Exploring a nanobody interface with an AAA-ATPase-like protein

The starting design is a 125-residue nanobody that sits against the strands of an AAA-ATPase-like domain-containing protein from Bacteroidales.

Target: MDCIVETPDYIYIFEFKLDGTADEALRQIEEKGYARPYESDERTLYKIGVSFSSQTGTIDGWKMQG

Starting nanobody: QVQLVESGGGLVQTGGSLRLSCAASGRTSSILAMGWFRQAPGKEREFVSSILVPIGLTFYANSVKGRFTISRDNAKNTVYLQMNSLKAEDTAVYYCAAIEPSKDSDSSEESYPYWGQGTQVTVSS

Folding the sequences together gives this model.
């Protein structure tokens, strides 16, 4: 798990993949259970996978799962 | 519920610089990402740059890397695009756009529900 950001309204869990996909990052958040500590939290929790390309400099982007 | 107002467009010579601003108002606490897109005459709108607000992560199209810098002033809910070493192919209408968090959002243009009016940037020799 790379980063958690908590705001008054939201919890964001970020996972990063170098030369992978945003979907792979999202799967890791799910498989590792990074959201489990927040099961009773009333705020909306979002999972965000972020992917980078080390070779092309092309932005692969990010994908959110709620 | 999010309104975006661009400013800073204009006429500039090749090799020059220009700074675009995008002021967000309304429910700005829910902004997940802000970005810049551009559309030249006769071309499809294309991604330029974006910032993933909660962590400050920035993204750039290959055509602008090293020349353009996106930044954000959280206190003013304003995003900037510093454009350096401008070229004729940078001539376009530049649009600011924003994303609120929602199920199945991503970094693609189709995920941006909020758009500004656009600001014209013209690069001449």
């Amino acid at each position: 798990m790379d980063c958690i950001v908590e705001t008054p309204d939201y919890i964001y869990i970020f996972e990063f993949k170098l030369d992978g996909t945003a979907d792979e990052a999202l799967r890791q958040i799910e498989e590792k259970g990074y959201a489990r500590p927040y099961e009773s939290d009333e705020r909306t929790l979002y999972k965000i996978g972020v992917s980078f390309s080390s070779q092309t400099g092309t932005i692969d982007g990010w994908k959110m799962q709620g | 519920q999010v309104q975006l107002v661009e400013s800073g467009g204009g006429l500039v010579q090749t090799g020059g610089s220009l700074r675009l601003s995008c002021a967000a108002s309304g429910r700005t606490s829910s902004i997940l990402a802000m970005g810049w897109f551009r559309q030249a005459p006769g071309k499809e709108r294309e991604f330029v740059s974006s910032i993933l607000v909660p962590i400050g992560l920035t993204f750039y199209a290959n055509s602008v890397k090293g020349r353009f810098t996106i930044s954000r002033d959280n206190a003013k809910n304003t995003v900037y695009l510093q454009m350096n070493s401008l070229k004729a192919e940078d001539t376009a209408v530049y649009y600011c756009a924003a994303i609120e968090p929602s199920k199945d959002s991503d970094s693609s243009e189709e995920s941006y529900p909020y758009w500004g009016q656009g600001t014209q940037v013209t690069v001449s020799s």

Numbering is sequential along each chain, without an antibody scheme. The binder's CDR1 and CDR2 loops cover a largely aromatic target surface that includes Tyr12, Phe14, Phe16 and Trp62, while CDR3 forms backbone hydrogen bonds with the target's Trp62 and Met64. Every structure and binding outcome here is predicted by computer, not measured. Each variant edits the binder and is compared with the template, the best design so far.

1. Q: What does changing serine 107 to isoleucine do? A: It is computed to be strongly unfavorable. In CDR3, Ser107 lies against the target's Gly61 and Trp62, hydrogen-bonding to the latter through both backbone and side chain. Isoleucine lacks the hydroxyl, which may matter here, but the model finds no reliable pose to inspect.

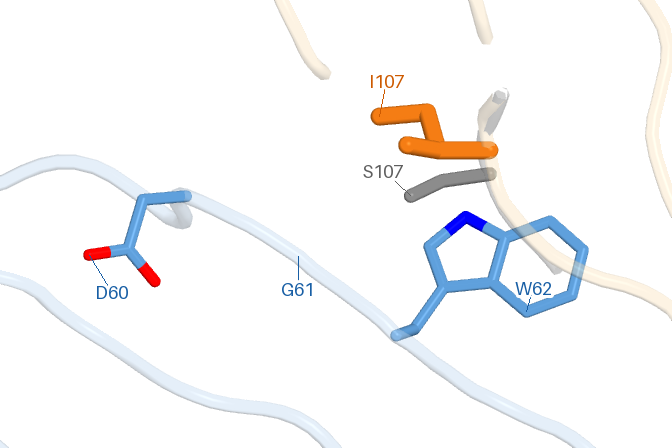
Serine 107 to isoleucine, with the old side chain gray, the new one orange, and target Asp60, Gly61 and Trp62 blue. Only one of the repeated predictions is pictured each time, with dashes for its possible hydrogen bonds; only those that persist from model to model count as bonds in the text.

2. Q: How about serine 30 to alanine with leucine 32 to valine, in CDR1? A: Affinity is expected to stay about the same, so the template stands. Ala30 only grazes the target's Tyr10, where serine packs. Val32 keeps target Tyr12 and Met64 but loses Trp62, which binder Ala33 now meets, perhaps compensating. Binder Leu57 and Phe59 each shed a contact.

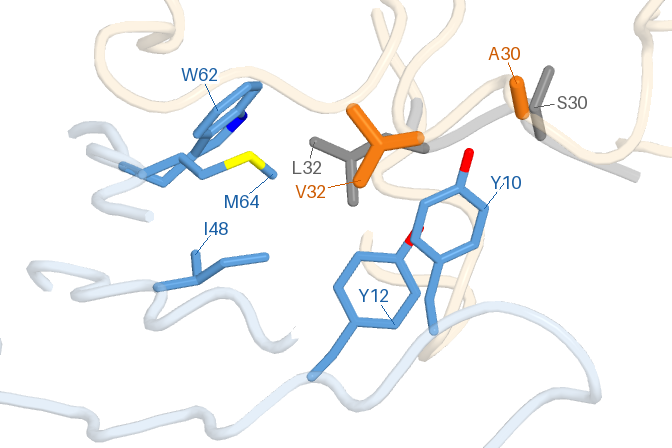
Serine 30 to alanine and leucine 32 to valine, with target Tyr10, Tyr12, Trp62 and Met64.

3. Q: What follows from leucine 57 to methionine with aspartate 106 to glutamate? A: The variant is inferior by the score, and its pose shifts. In CDR2, Met57 finds no lasting partner to replace leucine's contact with target Phe16. In CDR3, Glu106 gives up aspartate's contact with target Lys63 and merely brushes Trp62, so preserving the charge does not preserve the fit.

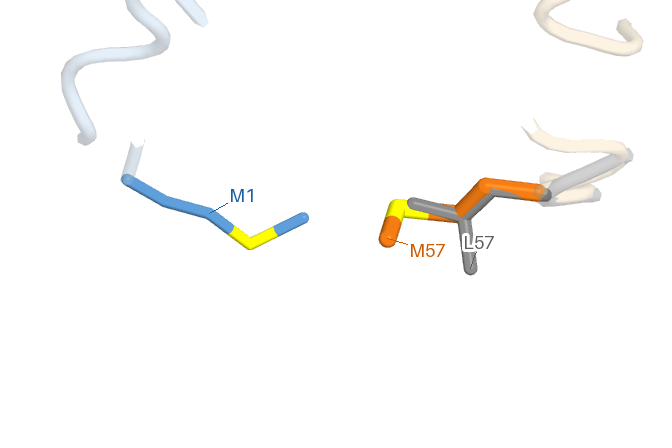
Leucine 57 to methionine near target Met1, with the old binder laid onto the new pose.

4. Q: What if CDR2 takes leucine 52 to serine and proline 54 to glycine? A: The variant is far less likely to bind, by the model, and cannot be placed with confidence. The template's Leu52 covers target Phe14 and Trp62, and its Pro54 covers Tyr12 and Phe14. Removing that nonpolar surface while loosening the loop plausibly undermines the fit.

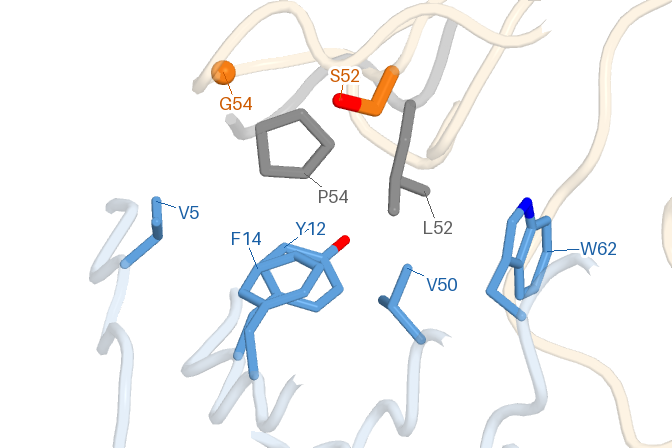
Leucine 52 to serine and proline 54 to glycine, laid onto the earlier pose beside target Tyr12, Phe14 and Trp62.

5. Q: What comes of phenylalanine 59 to tyrosine? A: This edit is expected to enhance affinity, and the variant becomes the template. The CDR2 ring still packs against target Ile59 and Trp62, giving up Gly61 but adding a hydrogen bond to Trp62. The new hydroxyl probably supplies a polar anchor at little cost in packing.

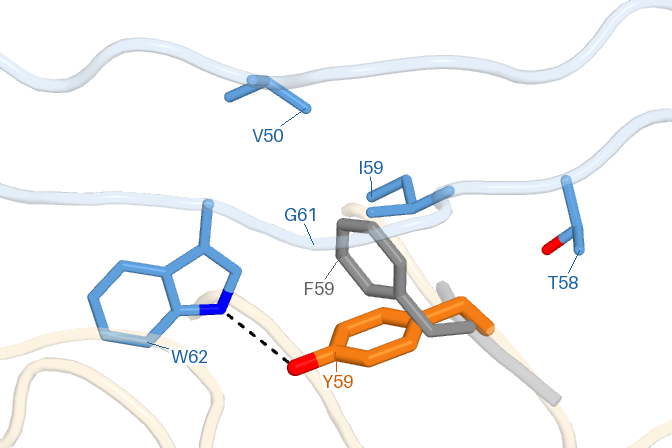
Phenylalanine 59 to tyrosine, with target Ile59, Gly61 and Trp62.

6. Q: How does leucine 32 to valine fare with alanine 33 to leucine? A: The pair is computed to be highly unfavorable, with no dependable pose. In the template, Leu32 rests on target Trp62 and Met64, while Ala33 skims Trp62. Since valine is tolerated in variant 2, crowding by Leu33 is the likelier cause, though it is not tested alone.

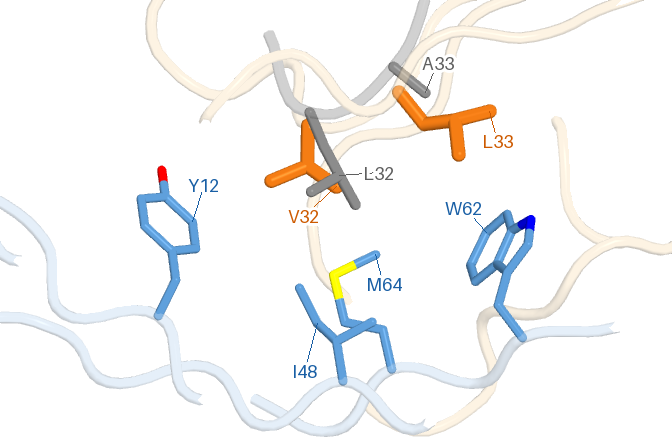
Leucine 32 to valine and alanine 33 to leucine, with target Trp62 and Met64.

7. Q: What about leucine 52 to isoleucine with isoleucine 55 to phenylalanine? A: Together they are expected to reduce affinity. Ile52 retains target Phe14 and Trp62, while Phe55 keeps Phe14 and Phe16 and adds Cys3. The contacts do not explain the decline.

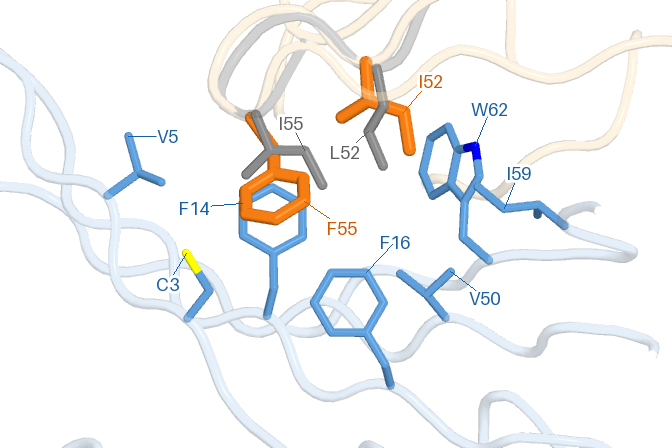
Leucine 52 to isoleucine and isoleucine 55 to phenylalanine, with target Cys3, Phe14, Phe16 and Trp62.

8. Q: What happens with leucine 57 to isoleucine and aspartate 106 to methionine? A: The variant is far inferior by the score, and its placement is uncertain. The template's Leu57 lies on target Phe16 and Ile59, and its Asp106 on Lys63. Either altered branching at 57 or the loss of an acid beside lysine could contribute.

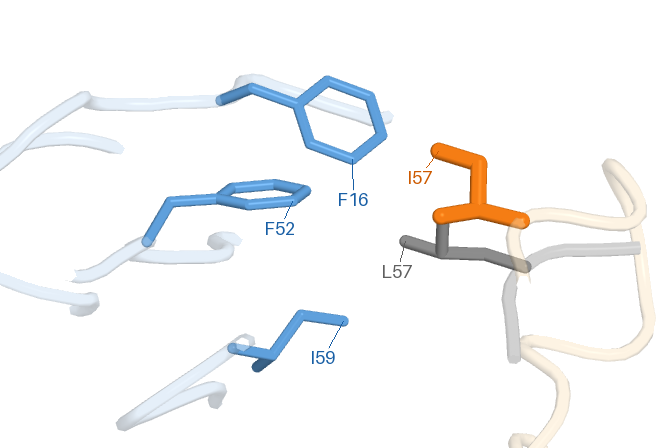
Leucine 57 to isoleucine, with target Phe16, Phe52 and Ile59.

9. Q: What does serine 107 to isoleucine do on the Tyr59 template? A: It is expected to reduce affinity sharply. Ile107 keeps the packing on target Gly61 and Trp62 and the backbone pairing, but serine's side-chain bond to the Trp62 backbone disappears. Binder Leu52 also leaves target Phe14. In this setting, nothing seems to offset those losses.

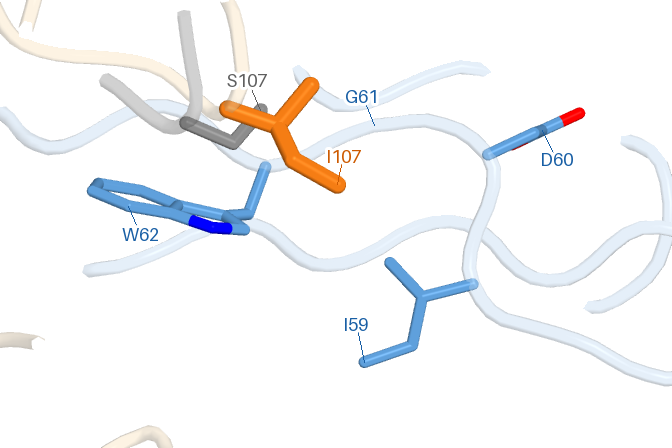
Serine 107 to isoleucine, with target Asp60, Gly61 and Trp62.

10. Q: What is the effect of serine 30 to glycine? A: It is computed to be roughly neutral and is not adopted. Contact with target Tyr10 becomes faint, as with alanine, suggesting that this serine contributes little.

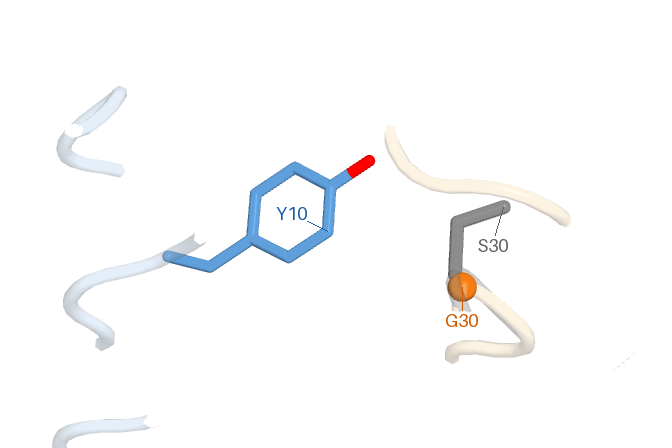
Serine 30 to glycine, with target Tyr10.

11. Q: What if CDR1 takes serine 29 to phenylalanine and leucine 32 to phenylalanine? A: The variant is more likely to bind, by the model, and becomes the template. Phe32 extends leucine's contacts with target Trp62 and Met64 to Tyr12, Phe14 and Ile48, although binder Leu52 and Ser105 lose packing on Phe14 and Met64, respectively. Position 29 has no steady contact before or after. A ring filling the hydrophobic patch is a plausible explanation, but the edits are not separated.

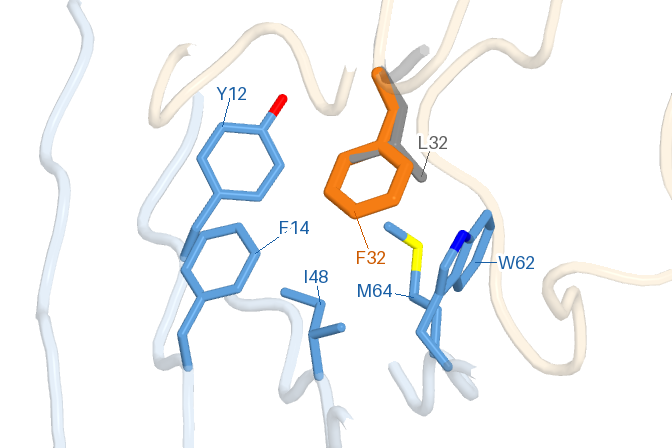
Leucine 32 to phenylalanine, with target Tyr12, Phe14, Ile48, Trp62 and Met64.

12. Q: How does serine 30 to glycine combine with serine 105 to glycine? A: The variant is about level by the score, leaving the template in place. Gly30 again grazes target Tyr10. Gly105 keeps its backbone hydrogen bond with target Met64, which needs no side chain, and binder Lys103 gains one with target Gly66.

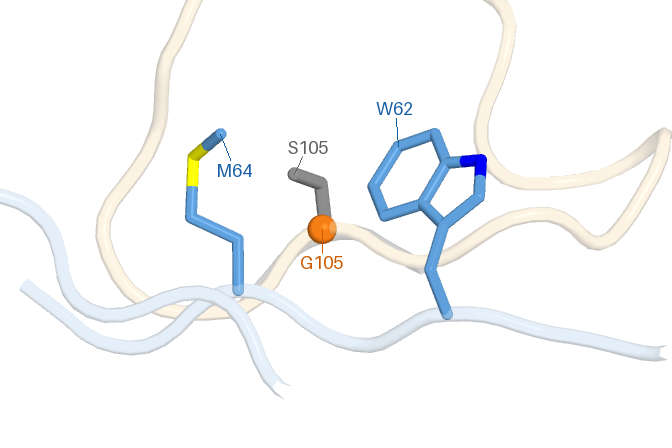
Serine 105 to glycine, with target Trp62 and Met64.

13. Q: What does lysine 103 to proline bring to CDR3? A: Little change in affinity is expected, and the edit is set aside. Lysine's glancing contacts with target Tyr46, Met64, Gln65 and Gly66 give way to proline packing on Tyr46, apparently an even trade.

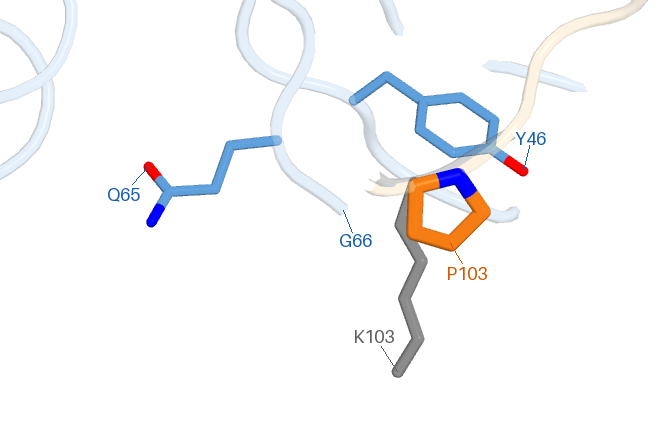
Lysine 103 to proline, with target Tyr46, Gln65 and Gly66.

14. Q: What results from serine 107 to isoleucine with proline 113 to asparagine? A: The pair is computed to be favorable and is carried forward. Ile107 again keeps the packing and backbone pairing without serine's extra bond, and neither residue at 113 steadily touches the target. Binder Phe29 now meets target Tyr10 and binder Ser105 packs on Trp62 and Met64, while binder Pro101 leaves Tyr10 and Tyr12. Replacing the proline may let CDR3 settle differently, but the two CDR1 phenylalanines could also explain the contrast with variant 9.

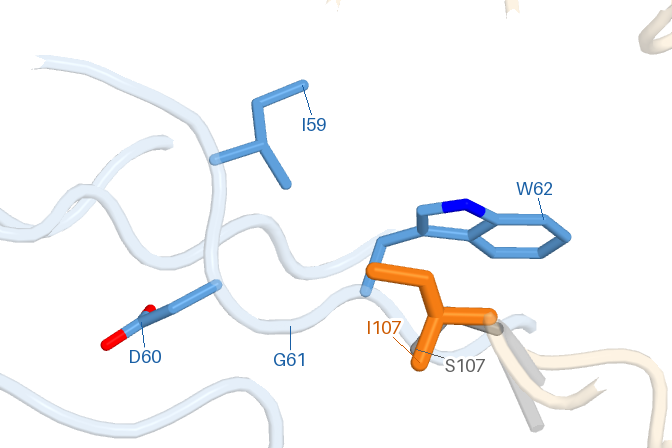
Serine 107 to isoleucine, with target Ile59, Gly61 and Trp62.

15. Q: What happens on changing tyrosine 59 to histidine? A: The variant is less likely to bind, by the model. His59 still packs on target Ile59 but lacks the hydrogen bond to Trp62, probably because it cannot match tyrosine's reach.

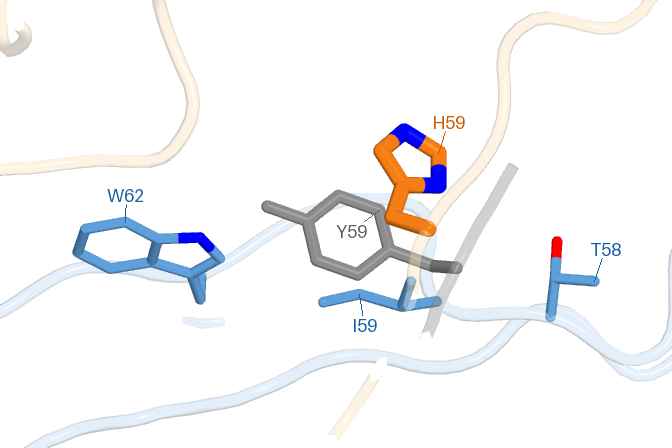
Tyrosine 59 to histidine, with target Ile59 and Trp62.

16. Q: How about aspartate 106 to valine with isoleucine 107 to histidine? A: A large drop in affinity is expected, and no convincing pose emerges. The edits remove the acid beside target Lys63 and introduce a polar ring where isoleucine meets Gly61 and Trp62. Either could disturb the backbone pairing.

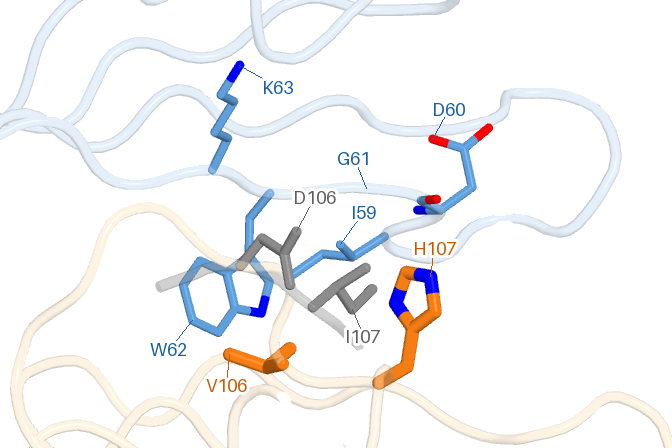
Aspartate 106 to valine and isoleucine 107 to histidine, laid onto the earlier pose beside target Gly61, Trp62 and Lys63.

17. Q: What comes of isoleucine 55 to methionine with isoleucine 107 to leucine? A: The variant is inferior by the score. Met55 adds target Cys3 to Phe14 and Phe16, and Leu107 preserves isoleucine's contacts. Binder Leu57 and Tyr59 even gain packing on target Phe16 and Trp62, respectively, so the contacts leave the result unexplained.

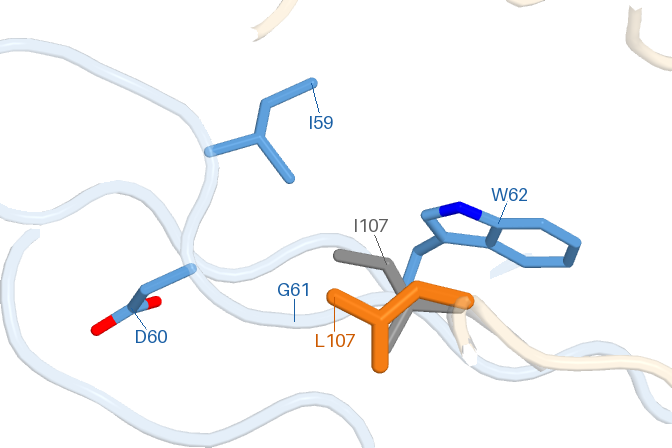
Isoleucine 107 to leucine, with target Ile59, Gly61 and Trp62.

The best design is variant 14, computed to be far superior to the start, with a confidently predicted interface. It carries the edits to Phe29, Phe32, Tyr59, Ile107 and Asn113.

Final nanobody: QVQLVESGGGLVQTGGSLRLSCAASGRTFSIFAMGWFRQAPGKEREFVSSILVPIGLTYYANSVKGRFTISRDNAKNTVYLQMNSLKAEDTAVYYCAAIEPSKDSDISEESYNYWGQGTQVTVSS

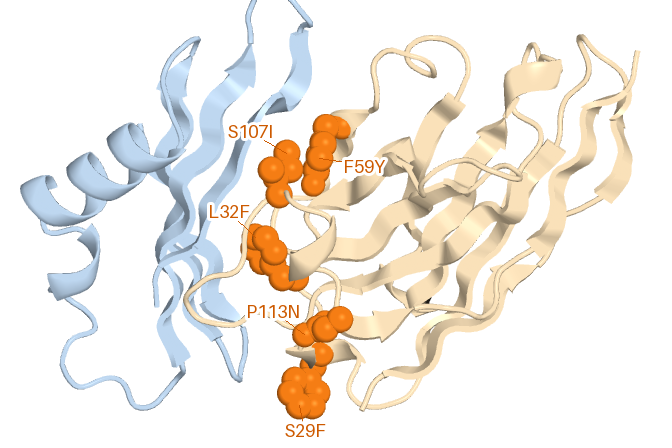
The whole final complex, with the target pale blue, the binder pale orange, and side chains that differ from the start as orange spheres.

For this target, the predictions favor hydrophobic cover around its Trp62, Tyr12 and Phe14, together with backbone pairing to its Trp62 and Met64. On the binder, that means an aromatic ring at 32, a hydrogen-bonding tyrosine at 59, and the original Leu52, Pro54, Ile55 and Leu57. Aspartate is the safest choice at 106, beside target Lys63, although its replacements are only tested in pairs. Isoleucine at 107 is favored only in the company of Phe29, Phe32 and Asn113, while binder positions 30, 103 and 105 tolerate the changes tried.

The predictions argue against histidine at 59 and against paired edits that enlarge 33 or shrink 52 and 54. Larger side chains at 55 reach target Cys3, yet both variants carrying them fare worse, so an added contact alone is no reason to keep an edit.